Designing a minibinder against a DUF1508 domain-containing protein

The binder covers two strands and their adjoining loops on the target, a DUF1508 domain-containing protein from Actinomycetes. This surface offers backbone edges for hydrogen bonding, along with a patch of small side chains and a tyrosine.

Target sequence: MSVQVSCSGMIDPVDAINKSNVQSAVVEGRTLELRQGDVGGVQHAWARLSDAHDGDVVWLEISGDGGKTWIKCDRRTIRAGRRNYTDAQRTVNDAQVCMRAVAQLGDSRYQTAAWC

Starting binder, 70 residues: QLYVRKYEVDEKNGIYAFVDEKGNLHIYIRDGFSATFAKGIEVRVDFDKDRVRIYDLRNDKLIFSAEVKQ

Predicted complex (target, then binder):
Amino acid sequence: MSVQVSCSGMIDPVDAINKSNVQSAVVEGRTLELRQGDVGGVQHAWARLSDAHDGDVVWLEISGDGGKTWIKCDRRTIRAGRRNYTDAQRTVNDAQVCMRAVAQLGDSRYQTAAWC
Amino acid sequence: QLYVRKYEVDEKNGIYAFVDEKGNLHIYIRDGFSATFAKGIEVRVDFDKDRVRIYDLRNDKLIFSAEVKQ
């Protein structure tokens, strides 16, 4: 059994509070982060790529089947002076709904562990 | 340490690696961390207690590091 997931309704987490990393990895000198925080009193998660270089790509992936399959949300190419993080999606208190942060650095791709 | 050039498994530490049809190296670590490296990259994987590190064998640079939780 699975839960329907989508990229709809994602919002900029710029004003999120109580933020923290729930998963992270250092990848080719960048820090790939799965972030969580509260926006309007509702927990959200998003991907961030700290210490990114121009041309790096970051996105959030969401699963409704416990990490078996993933949809790709809010894929962003990093540019100087622009944000290094994705829009955020509401978390769901359901073990079938998982999120992870993903980065593409040149021809190599890196993923955090899933957070369910 | 696990030196990965083709297909390798470290059951003790939950590390699985293979080279796909296009020559890209896939590494999967328990808890769900993973990496896919471009064709021609060879690595060594060092698992110390609760941290995994992956080094590019060509230049000895650290290219992946994460805390692996139980």
């Amino acid at each position: 059994m699975s839960v329907q997931v989508s990229c709809s309704g994602m919002i900029d987490p710029v004003d999120a509070i109580n933020k923290s990393n729930v998963q992270s990895a250092v990848v080719e000198g960048r820090t790939l982060e799965l972030r969580q925080g509260d926006v309007g009193g509702v927990q959200h998660a998003w991907a961030r790529l700290s210490d990114a270089h121009d041309g790096d790509v970051v996105w959030l992936e969401i699963s409704g089947d416990g990490g078996k399959t993933w949809i790709k949300c809010d894929r962003r190419t990093i540019r100087a002076g622009r944000r290094n993080y994705t829009d955020a999606q509401r978390t769901v208190n359901d073990a079938q709904v998982c999120m992870r942060a993903v980065a593409q650095l040149g021809d190599s791709r890196y993923q955090t562990a899933a957070w369910c | 340490q696990l030196y990965v050039r083709k297909y390798e498994v470290d059951e003790k530490n939950g590390i699985y690696a293979f080279v796909d049809e296009k020559g890209n190296l896939h590494i999967y670590i328990r808890d769900g961390f993973s990496a896919t490296f471009a064709k021609g990259i060879e690595v060594r994987v060092d698992f110390d207690k609760d941290r995994v590190r992956i080094y590019d064998l060509r230049n000895d640079k650290l290219i992946f590091s994460a805390e692996v939780k139980q």

All structures and binding outcomes here are computer predictions, not measurements.

In the starting design, binder residues 33 to 37 form a strand that pairs with target R109 and Q111, while residues 63 to 66 belong to another that pairs with target V26 and E28. Each variant carries substitutions in the best binder so far, called the parent, and is compared with it.

1. Q: Binder G32 grazes target T112 and A113, while F33 rests against target S24, A25, T112 and A113. What do G32R and F33H do?
A: Predicted binding is greatly reduced, and no reliable bound arrangement emerges. Histidine may be too polar to replace the phenyl ring, or arginine too large for the glycine position.

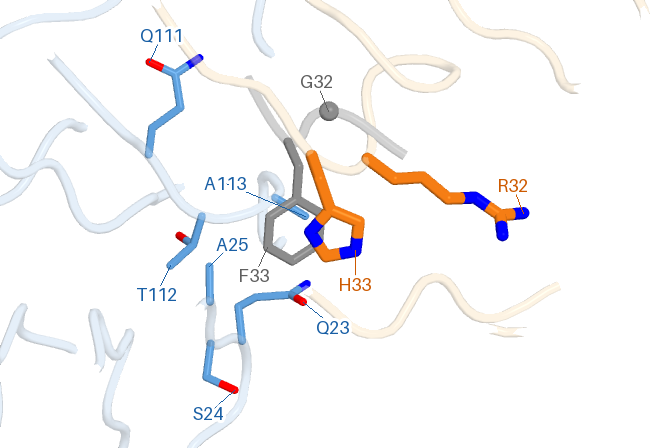
G32R and F33H near target S24, A25, T112 and A113, with old side chains gray, new ones orange and target residues blue. In every panel, a dashed line is a polar contact in that particular model; the discussion ignores those that don't recur across predictions.

2. Q: Binder A35 sets its methyl group against target Y110. How does A35L fare?
A: It reduces predicted binding. L35 still meets the tyrosine, but binder F64 loses its own contact with that ring, suggesting that the larger side chain crowds a shared space.

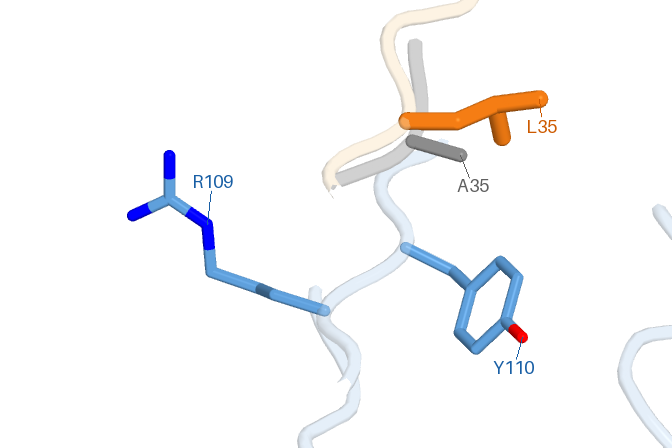
A35L beside target R109 and Y110.

3. Q: What follows from G32S and F33Y, where the glycine skims target T112 and A113 and the phenylalanine covers both, plus target S24 and A25?
A: Predicted binding is reduced, and the binder's placement becomes uncertain. Each substitution adds a hydroxyl group that may be hard to accommodate, but their effects cannot be separated.

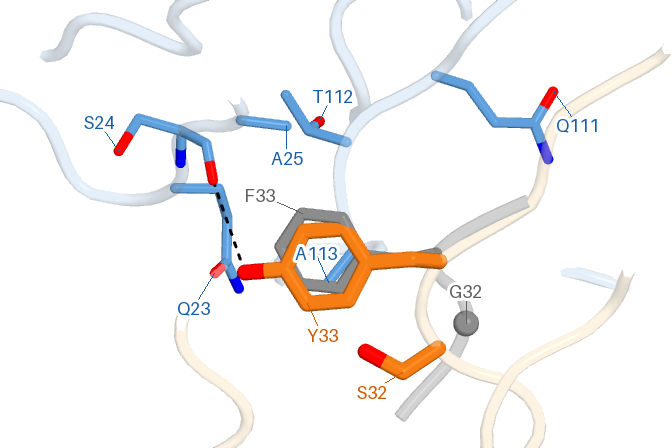
G32S and F33Y near target S24, A25, T112 and A113.

4. Q: Binder D31 lightly brushes target A113 and A114, and F64 lies against target A25, V27 and Y110. What happens with D31S and F64L?
A: The pair reduces predicted binding. S31 brushes only target A113, and L64 keeps target V27 and Y110 but loses A25. Leucine probably covers this nonpolar patch less fully than a ring does, though D31S may contribute.

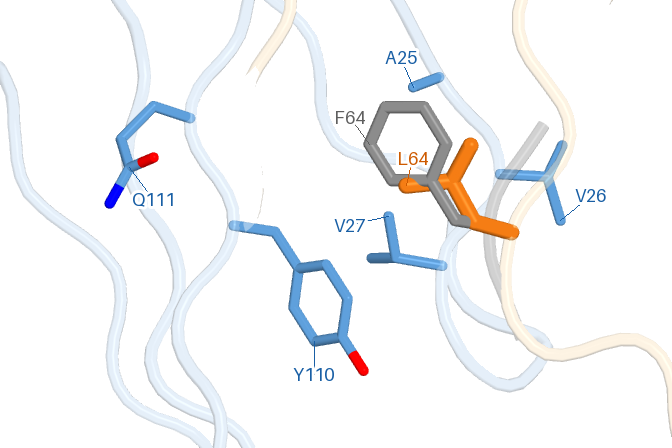
F64L with target A25, V27 and Y110.

5. Q: Binder A38 touches target D107 and hydrogen bonds through its backbone to target S108, while F64 spans target A25, V27 and Y110. What is the effect of A38G with F64E?
A: Predicted binding is sharply reduced, with no dependable model of the complex. Putting a charge on a nonpolar patch is a likely cost, and glycine may also loosen the loop.

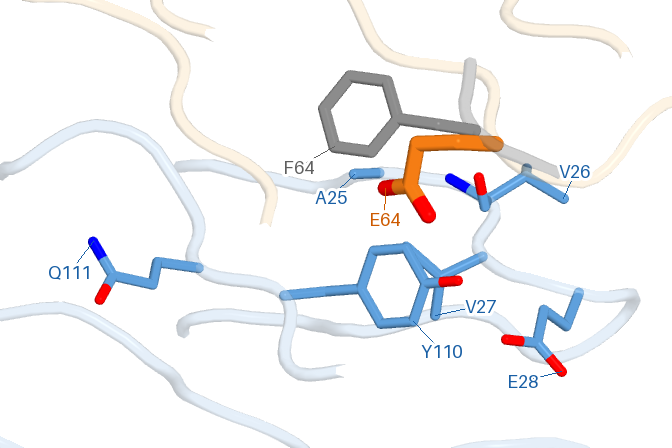
F64E overlaid on the parent's pose, near target A25, V27 and Y110.

6. Q: Binder A35 and F64 share target Y110, and F64 also reaches target A25 and V27. How do A35E and F64I compare with the parent?
A: They reduce predicted binding greatly and leave the docking unresolved. Glutamate may be hard to bury beside the tyrosine, and isoleucine lacks the broad face of phenylalanine.

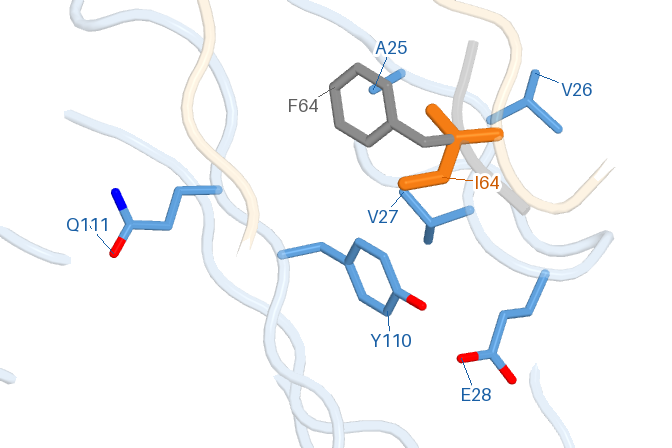
F64I overlaid on the parent's pose, near target A25, V27 and Y110.

7. Q: Binder T36 forms a backbone hydrogen bond with target R109. What does T36I do?
A: Predicted binding is improved, and this variant becomes the parent. I36 keeps the same bond, so the contacts do not explain the gain. Isoleucine suits strands well and may steady this one, while offering more nonpolar surface near the arginine.

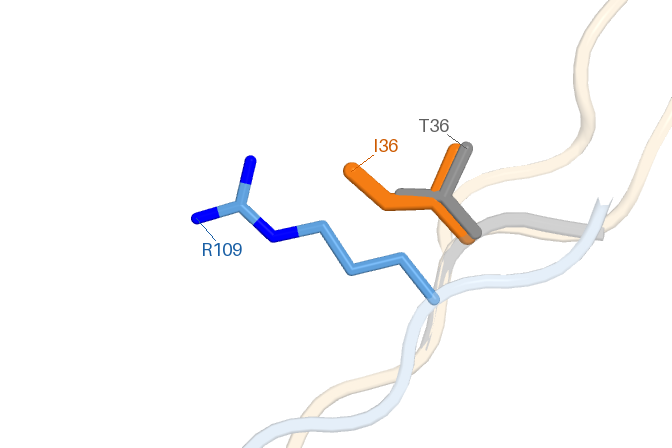
T36I beside target R109.

8. Q: With I36 in place, binder A35 still rests on target Y110. What does A35L do in this setting?
A: Here predicted binding is greatly reduced. L35 makes only glancing contact with target R109, Y110 and Q111. Binder F33 loses target S24, and binder S34 loses its backbone pairing with target Q111. The extra bulk seems to pry the strands apart.

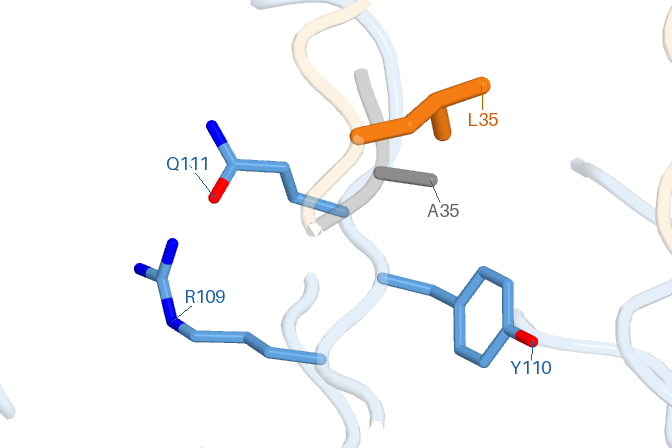
A35L with target R109, Y110 and Q111.

9. Q: Binder F33 covers target S24, A25, T112 and A113, and A66 touches target A25. What comes of F33I with A66P?
A: The result is reduced predicted binding. I33 retains only target A113, and P66 just grazes target S24 and A25. Binder E67 gains hydrogen bonds with target S24, including a backbone pairing, but these apparently do not make up for the lost packing.

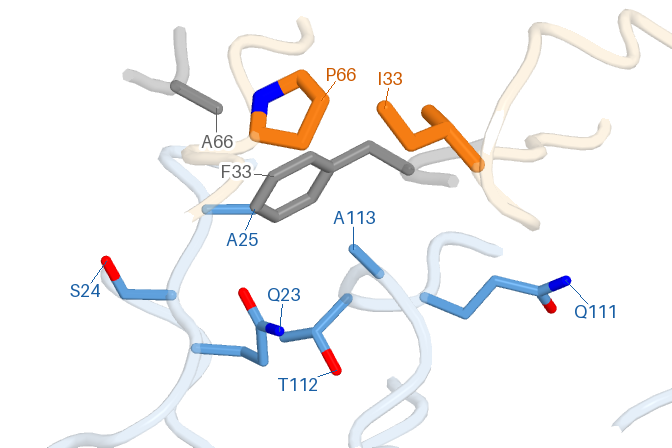
F33I and A66P near target S24, A25, T112 and A113.

10. Q: Binder A35 and F37 both lean on target Y110. How does the variant with A35R and F37P fare?
A: Its predicted binding is much reduced, and it has no trustworthy position on the target. Arginine brings bulk and charge, while proline removes a ring and a backbone hydrogen bond donor. Either could disrupt this strand's fit.

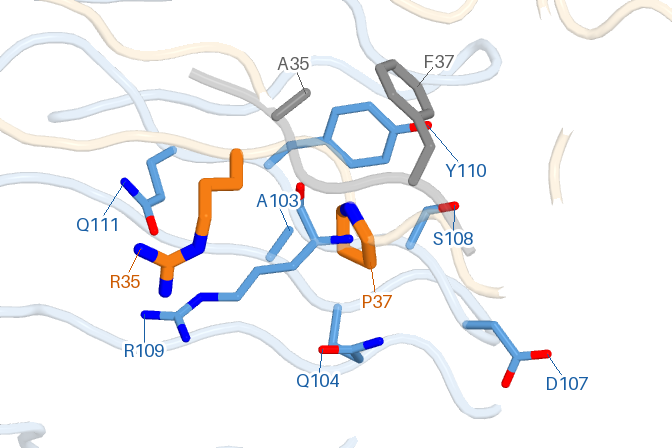
A35R and F37P overlaid on the parent's pose, near target S108, R109 and Y110.

11. Q: Binder I63 lies against target E28 and pairs with its backbone, while S65 pairs with the backbone of target V26. What do I63R and S65F do?
A: Predicted binding is essentially unchanged, so the parent stays. The old contacts persist, R63 adds a salt bridge to target E28, and F65 adds packing against target V26. Added contacts need not bring a net gain, perhaps because ordering these side chains and displacing water carry costs.

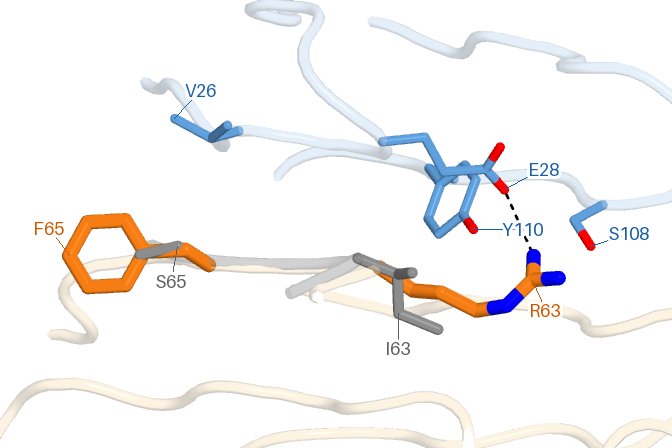
I63R and S65F with target V26 and E28.

12. Q: Binder F33 sits on target S24, A25, T112 and A113, and I36 pairs with target R109. What happens with F33Y and I36V?
A: Together they reduce predicted binding. Y33 keeps the packing and adds a hydrogen bond to the backbone of target S24, while V36 keeps its pairing and also rests against target R109. These contacts do not account for the decline.

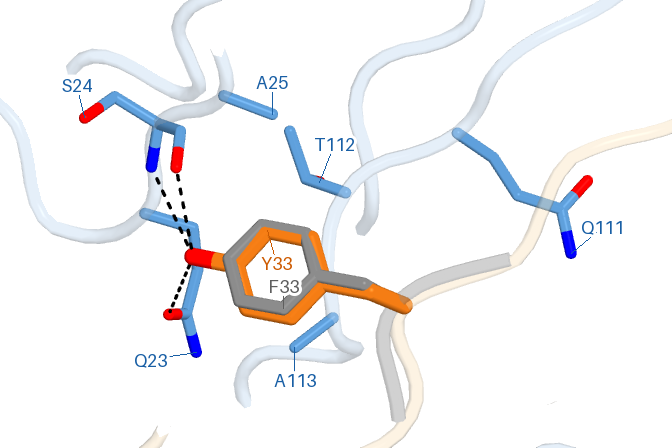
F33Y near target S24, A25, T112 and A113.

13. Q: Binder D31 makes slight contact with target A113, and S65 bonds to target V26 through the backbone. What is the effect of D31I with S65V?
A: Predicted binding is strongly reduced, and the complex cannot be modelled with confidence. Valine usually suits a strand, so losing an aspartate that may shape the loop is a plausible cause, though neither substitution is tested alone.

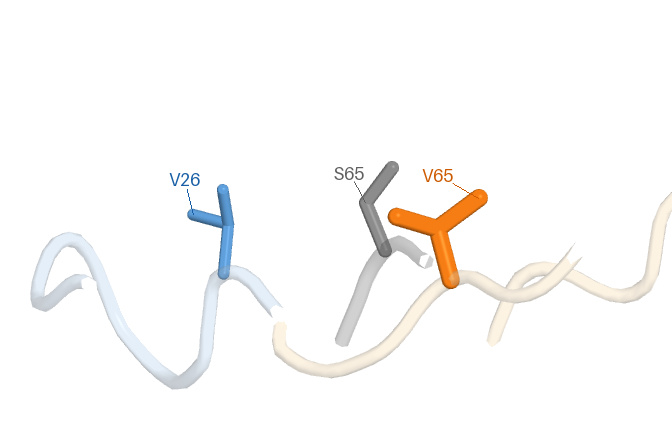
S65V overlaid on the parent's pose, beside target V26.

14. Q: What follows from I36Y and F37L, where the isoleucine pairs with target R109 and the phenylalanine meets target Y110?
A: This variant has reduced predicted binding. Y36 holds the backbone bond and lies along target R109, and L37 still touches target Y110. Leucine may match the tyrosine less well than an aromatic ring does, or the strand may miss its isoleucine.

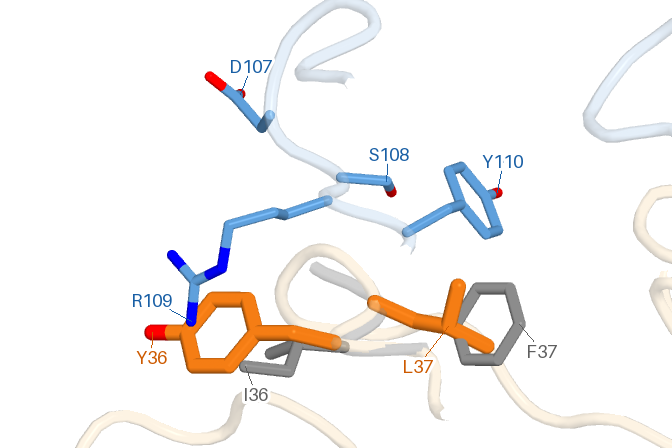
I36Y and F37L with target R109 and Y110.

15. Q: Binder F33 contacts target S24, A25, T112 and A113, while S34 hydrogen bonds to target Q111 through both backbone and side chain. How do F33Y and S34K fare?
A: Predicted binding is greatly reduced, with no clear binding mode. Lysine probably cannot reproduce serine's short hydrogen bond. Tyrosine may also contribute, as it appears in variants 3 and 12, though always with another substitution.

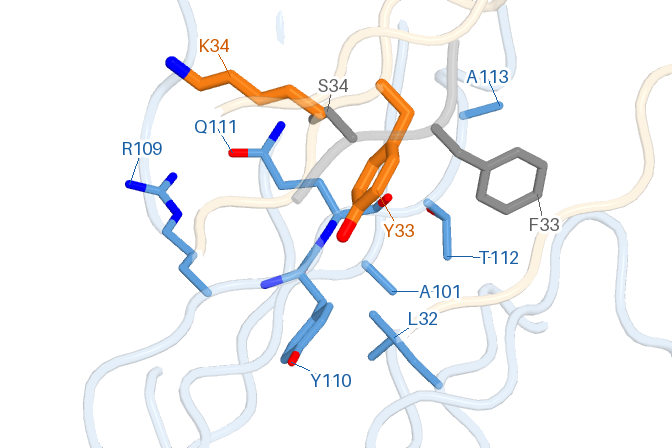
F33Y and S34K overlaid on the parent's pose, near target Q111, T112 and A113.

16. Q: Binder A35 and F37 both offer nonpolar surface to target Y110. What do A35E and F37K do?
A: They sharply reduce predicted binding, and the binder finds no reliable placement. Both new side chains are charged, and stripping away their water to cover the tyrosine is likely to be costly.

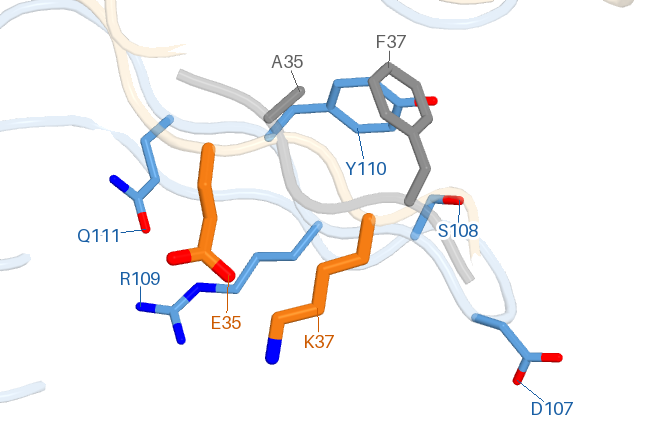
A35E and F37K overlaid on the parent's pose, near target S108, R109 and Y110.

17. Q: Binder A38, in a loop, touches target D107, and I63 both contacts target E28 and pairs with its backbone. What comes of A38P with I63L?
A: The pair improves predicted binding, and both substitutions pass into the parent. P38 rests against target S108 as well as D107, while L63 keeps the contacts with target E28. Proline may stiffen the loop and extend its packing, but leucine could share the credit.

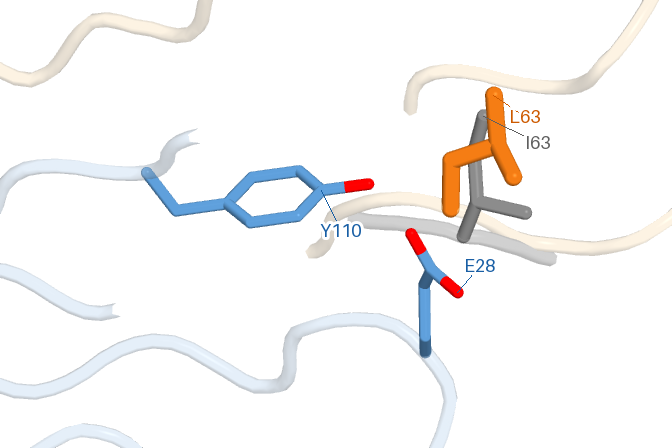
I63L with target E28 and Y110.

18. Q: In this parent, binder I36 both pairs with and lies against target R109, and A66 touches target A25. What happens with I36V and A66G?
A: Predicted binding is reduced. V36 keeps both interactions, but G66 has no lasting target contact, and binder F64 loses target V27 and Y110. Glycine may loosen the strand that holds F64, although a cost from valine cannot be excluded.

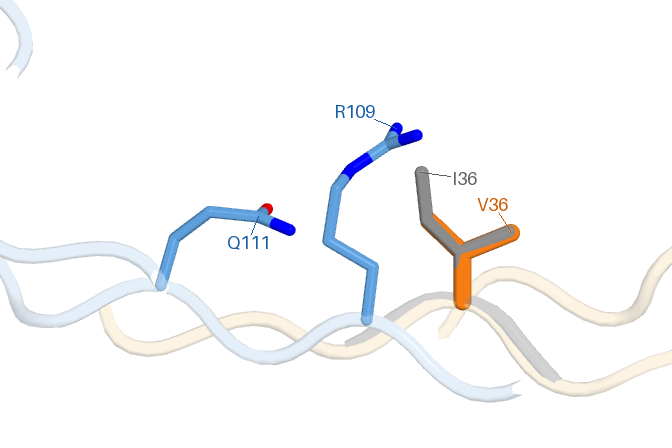
I36V with target R109 and Q111.

19. Q: Binder K6 and R58 sit in loops and make no consistent contact with the target. What do K6G and R58K do?
A: Predicted binding is improved, and both substitutions are kept. Neither new residue engages the target steadily, so the contacts offer no explanation. An indirect effect on the binder's fold is possible.

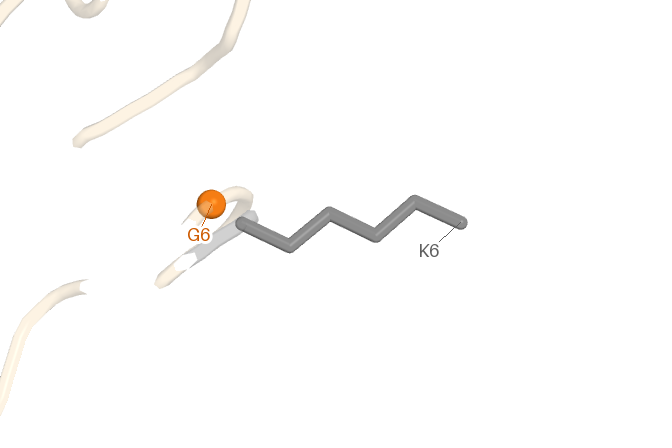
K6G, with no target residue close enough to be drawn.

The best design is variant 19, which carries K6G, T36I, A38P, R58K and I63L. Its predicted binding is greatly improved over the start, and its interface is modelled with confidence.

Final sequence: QLYVRGYEVDEKNGIYAFVDEKGNLHIYIRDGFSAIFPKGIEVRVDFDKDRVRIYDLKNDKLLFSAEVKQ

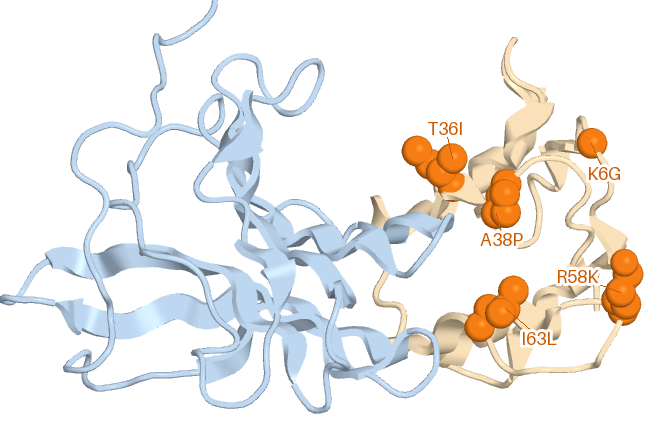
The whole final complex, with the target pale blue, the binder pale orange and side chains that differ from the start as orange spheres.

The predictions favor a binder that pairs with both target strands: binder S34 and I36 with target Q111 and R109, and binder L63 and S65 with target E28 and V26. Nonpolar side chains complete the interface. Binder F33 covers target S24, A25, T112 and A113, while binder A35, F37 and F64 gather around target Y110, and binder A66 meets target A25. At the edge, binder K61 forms a salt bridge with target E28.

The favored binder side chains are phenylalanine at 33, 37 and 64, a small alanine at 35 and 66, a hydrogen-bonding serine at 34, isoleucine at 36, and proline at 38 together with leucine at 63. Positions 63 and 65 appear to allow some variety. The evidence is most direct at 35 and 36, where substitutions are tested alone. The predictions argue against bulk at 35 and, from paired substitutions, against charges facing target Y110, replacing the phenylalanines, and putting proline or glycine into the pairing stretches.